Changing a nanobody against a nucleoside 2-deoxyribosyltransferase

The target is nucleoside 2-deoxyribosyltransferase from an Actinomycetes bacterium.

Target sequence: MAERDEVARARALFHSSYCRRMSRVYLAGPPYAEEYRRRADALVRELGWEPVDPMRRDFRAQTEGHEAEIVDGDLAEIDSCDAVLAAFASPDEGTAMEAWYAHSLGKRVVAYTGGTPPHPWTVYVSDAVHADLERAVRALARR

Starting nanobody, numbered sequentially along the chain: EVQLVESGGGVVQPGGSLRLSCVASRILSKSRLMAWYRQTPGNQRDWLATIIGPGYQIYADSVKGRFTVSRDNAKNTVYLQMNSLRPEDTALYYCRDILLRYWGQGTLVTVSS

A model of the two together, with the target as the first chain:
């Protein structure tokens, strides 16, 4: 098959009306931070982005014995996103790990601090750090 | 070194079906997070579907109900069954090993009358 030649030609010929896709952002934050997640979801949708909230997945009845499955799902969802919005208003190991993972993939990470002074790791992994959630969400689109 | 080789692309009419294959050079049963992406010119690759271990699949809203991801570990192969294809599904389709961060070379799908 000339499939490799087809791929090379397709890359050269694609100039496309297919351009419009919605950017996706993973909402990282402490479990049960319901106010943050509700506000972030709304603001992200107003930005024209799709929020991906791991707390909406319900494929696990219990955590014990399913830790790898839960983490794999979170990593898969981060991989599917263009950016991570990470809430660091209070400490959370999972949020920090997810922010690092996204950073290591070269994805945009925006930290929302809620006024809490950021940890050096938060500053290191983040492309932007904001105390105000609305400003953090707007920073998702900036480069 | 891991290699991922996609195949099964081609030209199909709107409403048609195709099944894409992704053959891994290493034992696939050790690659628990496998995904399909597609790319149109001038854009980043768009996520379509992920198969998570043996138990779960997740899909982008744009393809949910039309595309199905599956795996056959005995054949070291991941599949993307694409039904009810539309012209906007025209793209290069890529297989990805998420944890090892590898991409395949892509296979072209063209949906046109």
């Amino acid at each position: 098959m000339a499939e490799r030649d087809e791929v090379a030609r397709a890359r050269a010929l694609f100039h496309s009306s297919y351009c419009r896709r919605m950017s996706r952002v993973y909402l990282a934050g402490p479990p049960y931070a319901e106010e943050y997640r509700r506000r972030a979801d709304a603001l992200v949708r107003e930005l024209g982005w799709e929020p991906v909230d791991p707390m909406r997945r319900d494929f696990r009845a219990q955590t014990e014995g399913h830790e790898a499955e839960i983490v794999d799902g979170d990593l898969a969802e981060i991989d599917s996103c263009d950016a991570v919005l990470a809430a660091f208003a209070s400490p959370d190991e999972g949020t920090a790990m997810e922010a690092w993972y996204a950073h290591s993939l070269g994805k945009r990470v925006v930290a929302y601090t809620g006024g809490t002074p950021p940890h050096p790791w938060t500053v290191y992994v983040s492309d932007a750090v904001h105390a105000d959630l609305e400003r953090a969400v707007r920073a998702l689109a900036r480069r | 070194e891991v290699q991922l080789v996609e195949s099964g692309g081609g030209v199909v009419q709107p409403g048609g079906s195709l099944r894409l294959s992704c053959v891994a050079s290493r034992i696939l049963s050790k690659s628990r997070l496998m995904a399909w992406y597609r790319q149109t010119p001038g854009n980043q690759r768009d996520w379509l579907a992920t198969i998570i271990g043996p138990g779960y699949q997740i899909y982008a809203d744009s393809v949910k109900g039309r595309f199905t991801v599956s795996r056959d570990n005995a054949k070291n192969t991941v599949y993307l069954q694409m039904n009810s294809l539309r012209p906007e599904d025209t793209a290069l389709y890529y297989c990805r090993d998420i944890l090892l961060r590898y991409w395949g070379q892509g296979t072209l799908v063209t949906v046109s009358s």

All structures and all shifts in binding described here are computed predictions, and none has been confirmed by measurement.

Mutant 1. In this binder, I52V is predicted to reduce binding relative to the incumbent, the best design so far, which here is the starting nanobody. I52 in CDR2 rests against the target's A76, a small helical residue. Valine keeps the branched hydrophobic character but is a carbon shorter, and the mutant cannot be placed reliably on the target. It may lack the reach needed in this setting, though without a pose that is only a guess. I52 stays.

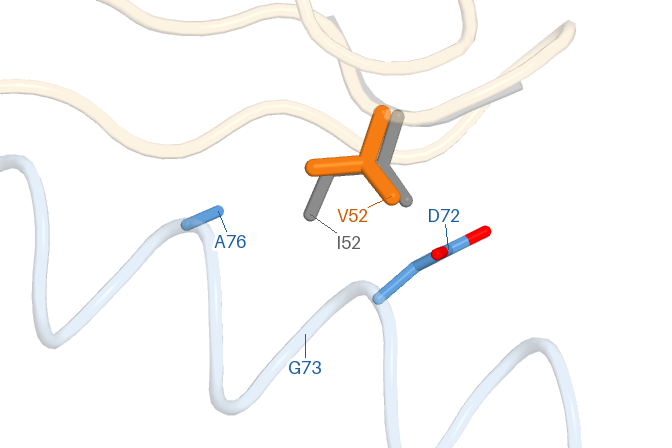
I52V near the target's D72, G73 and A76, with the old side chain in gray, the new one in orange and target residues in blue. Each close-up shows one of several predicted models, with close polar atoms joined by dashes; the text counts only contacts that most of the models share.

Mutant 2. Judged against the incumbent, the R32K mutant's predicted hold on the target is looser. R32 in CDR1 lies against the target's D72 and forms a salt bridge with it. Lysine preserves the charge but replaces the broad guanidinium group with a compact amine. No dependable pose emerges, so we cannot tell whether the bridge itself is the problem. R32 is retained.

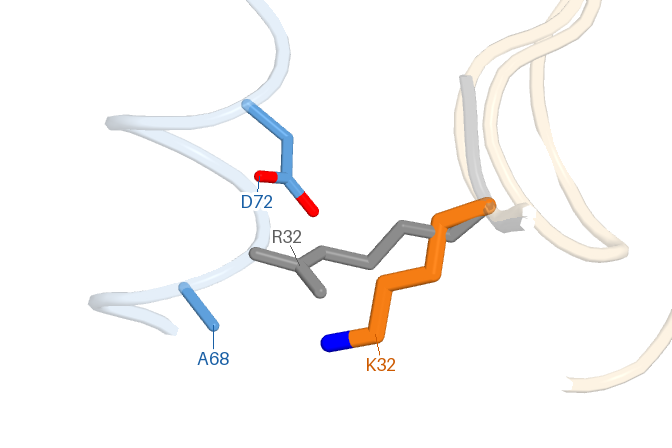
R32K, laid onto the earlier design's pose, beside the target's A68 and D72.

Mutant 3. After G55S, the modelled interface is plausibly more stable. Neither glycine nor serine at this CDR2 position makes a lasting contact with the target, so the contacts do not explain the gain. Serine allows fewer backbone conformations than glycine and might steady the loop. This mutant becomes the incumbent.

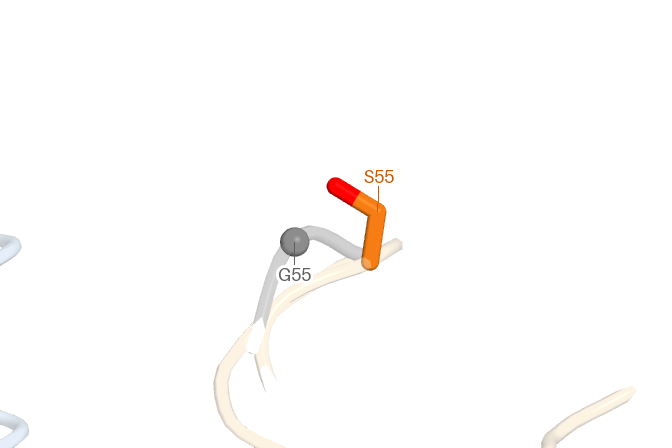
G55S, with no target residue close enough to be drawn.

Mutant 4. Incorporating I98R is expected to reduce affinity sharply. I98 in CDR3 packs against the target's A76 and D79, whereas the arginine mutant has no trustworthy pose. A positive charge beside an aspartate looks attractive, but D79 already pairs with the binder's R96. A long, charged side chain probably crowds that arrangement and gives up a compact hydrophobic fit. The change is discarded.

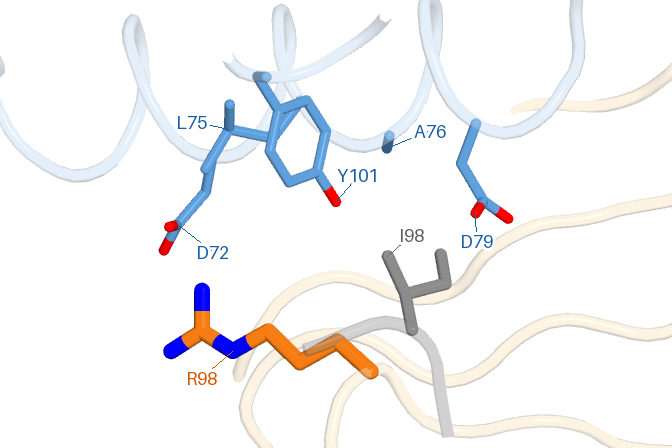
I98R, laid onto the earlier design's pose, among the target's D72, L75, A76, D79 and Y101.

Mutant 5. I58L may make the binder more potent than the incumbent in predicted binding. I58 in CDR2 only grazes the target's A76 and E77, and leucine brushes the same residues along with the target's R57. The clearer difference is nearby, where the binder's I52 now also packs against the target's D72. Moving the side-chain branch farther from the backbone may let CDR2 settle more closely on the helix. I58L joins G55S in the incumbent.

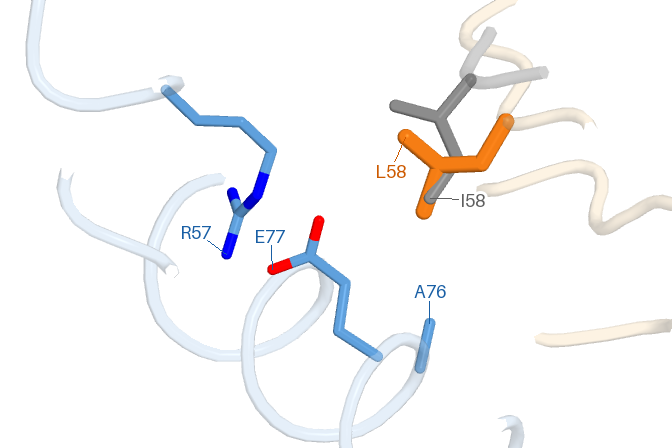
I58L near the target's R57, A76 and E77.

Mutant 6. In the I52V/R101L mutant, predicted recognition of the target is far poorer. The incumbent's I52 covers the target's D72 and A76. Its R101, in CDR3, hydrogen-bonds to the backbone and side chain of the target's S104 and lies against S104 and L105. Leucine's side chain cannot form such bonds, and valine trims the CDR2 contact surface. With both changes present and no reliable pose, the loss cannot be divided between them. Neither is kept.

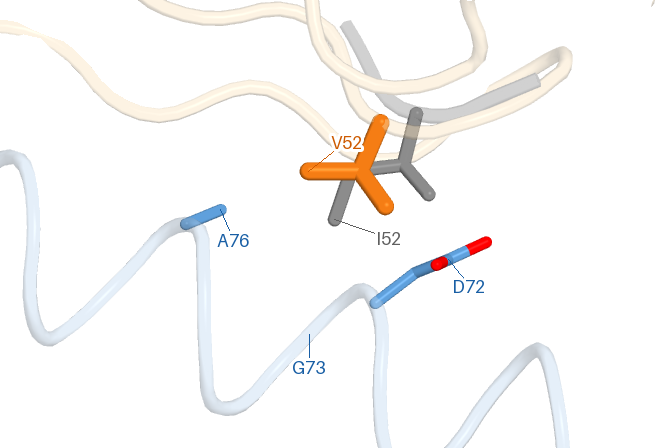
The I52V change of this mutant near the target's D72, G73 and A76.

Mutant 7. In this binder, which now carries S55 and L58, I52V alone is predicted to reduce binding. This time there is a pose to examine: isoleucine spans the target's D72 and A76, while valine keeps only D72. In this version of the loop, the shorter side chain seems to leave A76 less well covered. The loss is milder than in mutant 6, suggesting that R101L added to the damage there. The incumbent stands.

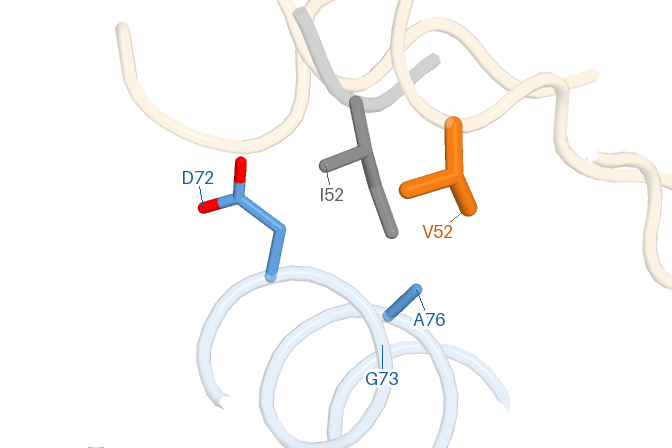
I52V beside the target's D72, G73 and A76.

Mutant 8. Against the incumbent, the L28I/R101Q mutant's computed grip on the target is looser. Position 28 in CDR1 has no persistent target contact with either side chain. Q101 still rests on the target's L105 but loses arginine's hydrogen bonds and packing with S104. Glutamine is polar, yet shorter and uncharged, and may not reach the same acceptors. That makes R101Q the likelier cause, although this pair does not isolate it. Both changes are dropped.

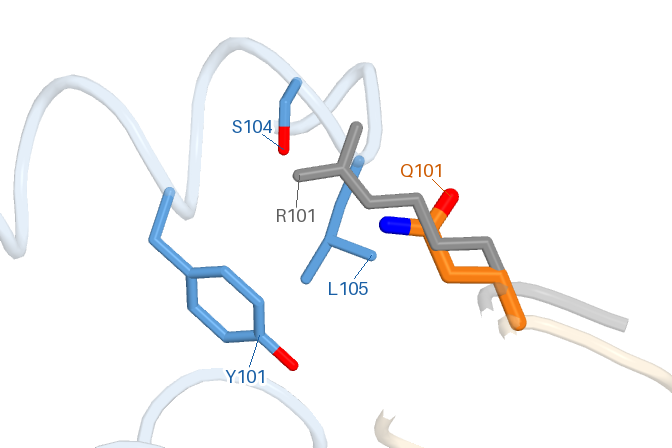
The R101Q change near the target's Y101, S104 and L105.

Mutant 9. The modelled interface after R101M is plausibly less stable. Methionine mimics arginine's long aliphatic stem and keeps the contact with the target's L105, but it has no donor group for S104. The binder also shifts, and its framework residue P41 comes away from the target's F14. Together with the glutamine and leucine mutants, this suggests that packing on L105 is insufficient and that arginine's bonds to S104 help position the binder. R101 stays.

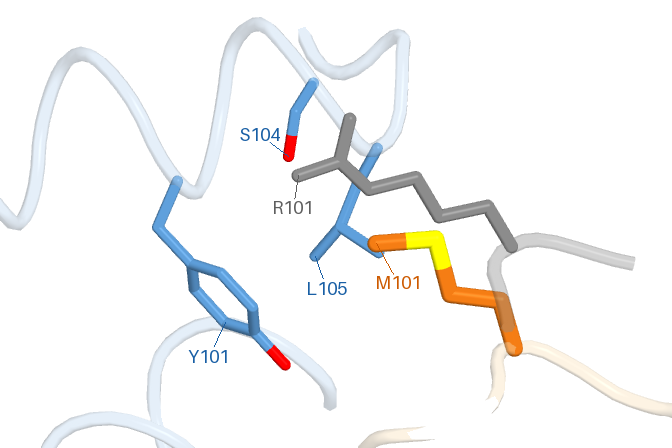
R101M near the target's Y101, S104 and L105.

Mutant 10. Incorporating L58R/I98K is expected to cut affinity severely. In the incumbent, L58 skims the target's R57, A76 and E77, and I98 sits against A76 and D79. The mutant puts long cations in both hydrophobic positions and yields no convincing pose. I98K echoes I98R, so nearby acidic residues apparently do not make position 98 a good home for positive charge. The effect of L58R cannot be separated out, and the incumbent is unchanged.

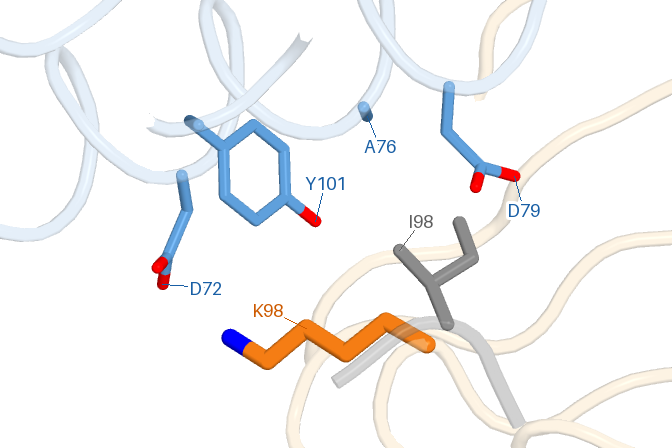
The I98K change, laid onto the earlier design's pose, with the target's D72, A76, D79 and Y101.

Mutant 11. G53S/Y56L may render the binder more potent than the incumbent, as modelled. Both changes lie in CDR2. G53 has no steady partner, whereas S53 hydrogen-bonds to the target's E69. Y56, which bonds to E69 in the starting design, only grazes the target's R57 in the incumbent, and L56 instead packs against E69. The pose shifts, bringing the binder's L58 against the target's E77 and parting the binder's P41 from the target's F14. A hydroxyl for the carboxylate and a leucine alongside it plausibly suit E69 well, but neither change can be credited alone. Both carry forward.

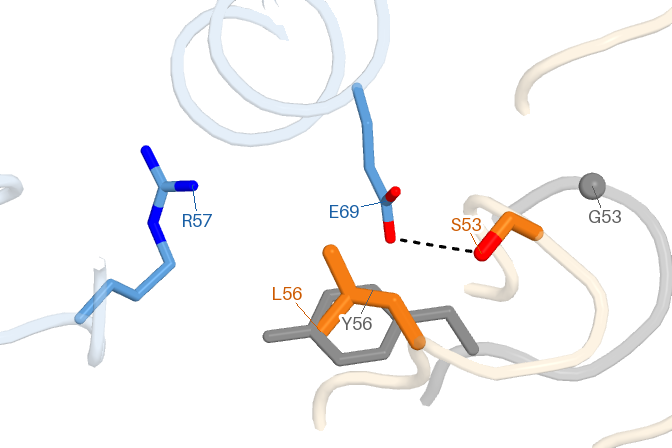
G53S and Y56L with the target's R57 and E69.

Mutant 12. In the K30N/I52V mutant, predicted recognition of the target is better. Position 30 in CDR1 makes no stable contact before or after. Where I52 rests on the target's A76, V52 lies against D72 and G73, a glycine whose lack of a side chain allows a close approach. The binder's S55 gains a hydrogen bond to the target's E69, and its P41 and L108 pack against the target's F14 and A10, respectively, while its L58 loosens from the target's E77. I52V lowers predicted binding in earlier backgrounds, so the remodelled CDR2 may now accommodate valine, or K30N may help indirectly. The pair enters the incumbent.

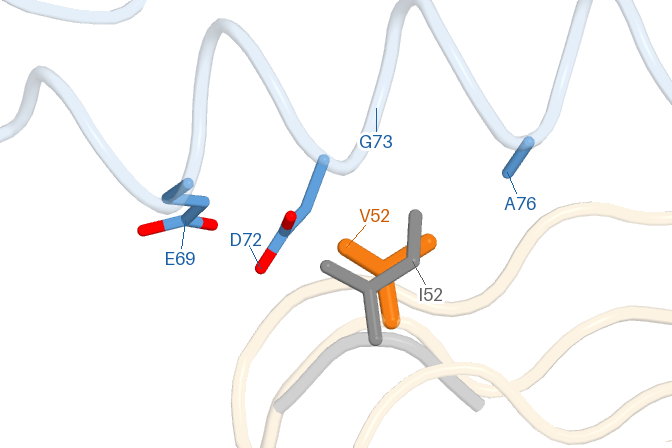
The I52V change with the target's E69, D72, G73 and A76.

Mutant 13. In this binder, L33Y/L58F is predicted to reduce binding greatly. L33 in CDR1 packs against the target's D72, and L58 lightly touches the target's R57, G73, A76 and E77. With aromatic rings at both positions, no reliable pose is found. The rings may be too bulky for a surface lying so close to the helix, though either one could be responsible. Both leucines stay.

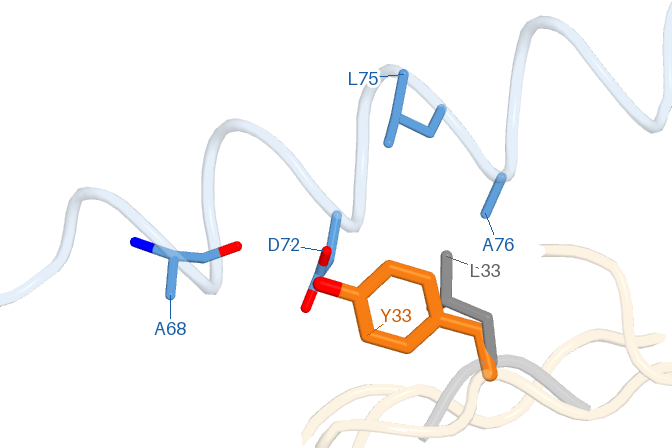
The L33Y change, laid onto the earlier design's pose, near the target's A68, D72, L75 and A76.

Mutant 14. Compared with the incumbent, the R32K/Q57L mutant's predicted hold is neither firmer nor looser. K32 reproduces arginine's packing and salt bridge with the target's D72, and the binder's position 57 in CDR2 has no regular partner either way. The binder's P41, T50 and S53 lose their respective contacts with the target's F14, A76 and E69, at no evident net cost. With no gain, the incumbent remains.

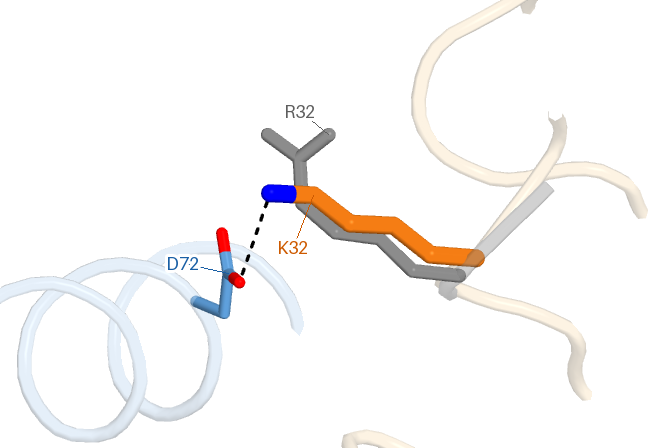
The R32K change beside the target's D72.

Mutant 15. The modelled interface after L28I is plausibly as stable as before. Neither isomer engages the target steadily, so a neutral result is unsurprising. Although the background has since changed, this supports the view that R101Q causes the loss in mutant 8. L28 is retained.

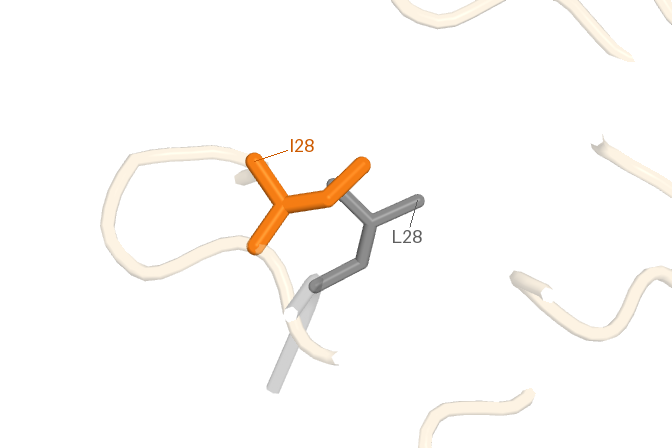
L28I, with no target residue near enough to be drawn.

Mutant 16. Incorporating R32K alone is not expected to alter affinity appreciably. Lysine again keeps the packing and salt bridge with the target's D72. The binder's Q44 gains a hydrogen bond to the target's R21, while its P41, S53 and L108 lose contact with the target's F14, E69 and A10, respectively. The same change is unfavorable in mutant 2, so the improved interface may be better able to tolerate either cation. R32 stays.

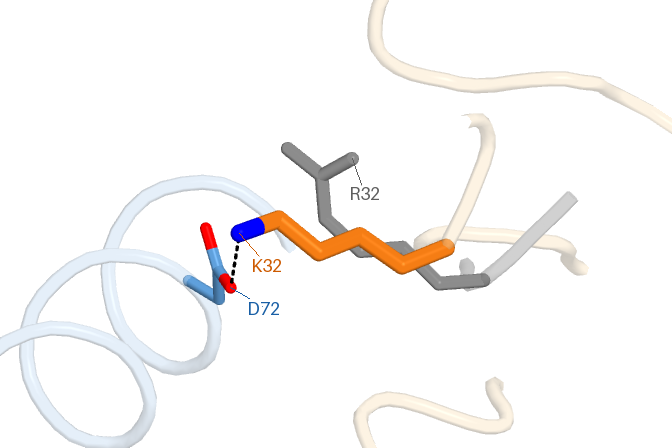
R32K beside the target's D72.

Mutant 17. S31L may leave the binder about as potent as the incumbent in predicted binding. Neither side chain at this CDR1 position finds a lasting partner, so the extra hydrophobic surface goes unused. The binder's L33 gains packing on the target's A76, and its S55 loses the hydrogen bond to the target's E69, differences that may offset each other. The change is not adopted.

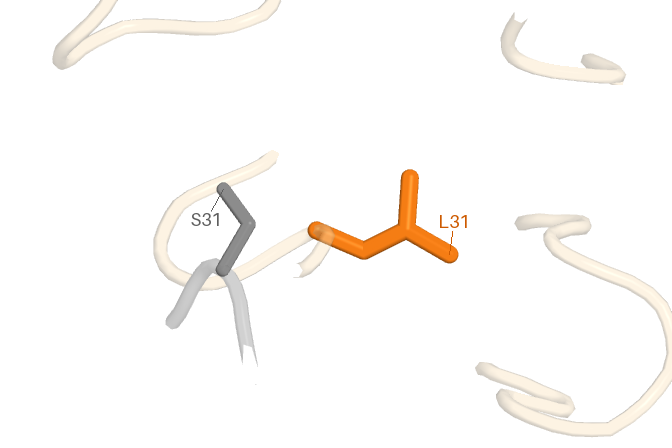
S31L, with no target residue within drawing distance.

The best design overall is mutant 12, which carries K30N/I52V/G53S/G55S/Y56L/I58L. It is predicted to bind far better than the starting nanobody, and its interface is modelled with confidence.

Final sequence: EVQLVESGGGVVQPGGSLRLSCVASRILSNSRLMAWYRQTPGNQRDWLATIVSPSLQLYADSVKGRFTVSRDNAKNTVYLQMNSLRPEDTALYYCRDILLRYWGQGTLVTVSS

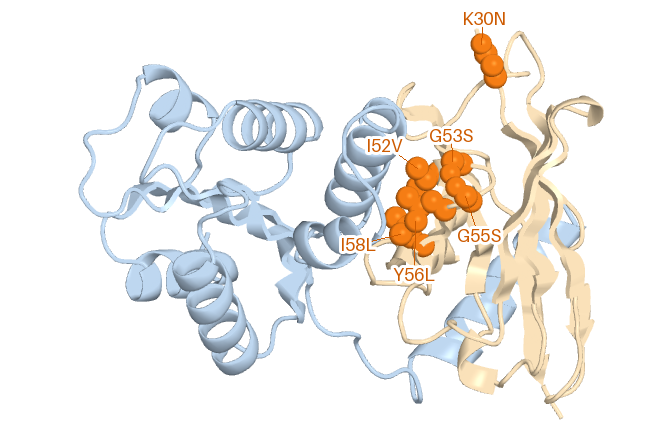
The whole final complex, with the target in pale blue, the binder in pale orange and the side chains that differ from the start as orange spheres.

The predictions favor a binder that fits closely along the target's acidic helix from E69 to S80. The target's E69 takes small hydroxyl donors at binder positions 53 and 55, with leucine alongside at 56, although either hydrogen bond can lapse without a clear penalty. The target's D72 takes a cation at binder position 32, where arginine works across backgrounds and lysine only in the later one. Around the target's D72, G73 and A76, aliphatic side chains are favored at binder positions 33, 52, 58 and 98, and the choice of valine or isoleucine at 52 depends on the rest of the design. At the target's S104 and L105, the binder's R101 supplies both hydrogen bonds and packing, and every mutant replacing it is predicted to bind less well.

Other contacts appear in both the starting and final models but are never varied. The binder's Y37 and R96 engage the target's D79, its D46 pairs with the target's R21, and its W47 lies on the target's R24 and S80. The binder's D61 remains near the target's like-charged E50, an untested possible liability.

The predictions argue against positive charge at binder position 98, against aromatic rings at 33 and 58 together, and against giving up R101's bonds to the target's S104. The changes tried at binder positions 28, 31 and 57, which make no steady target contact, bring no predicted benefit.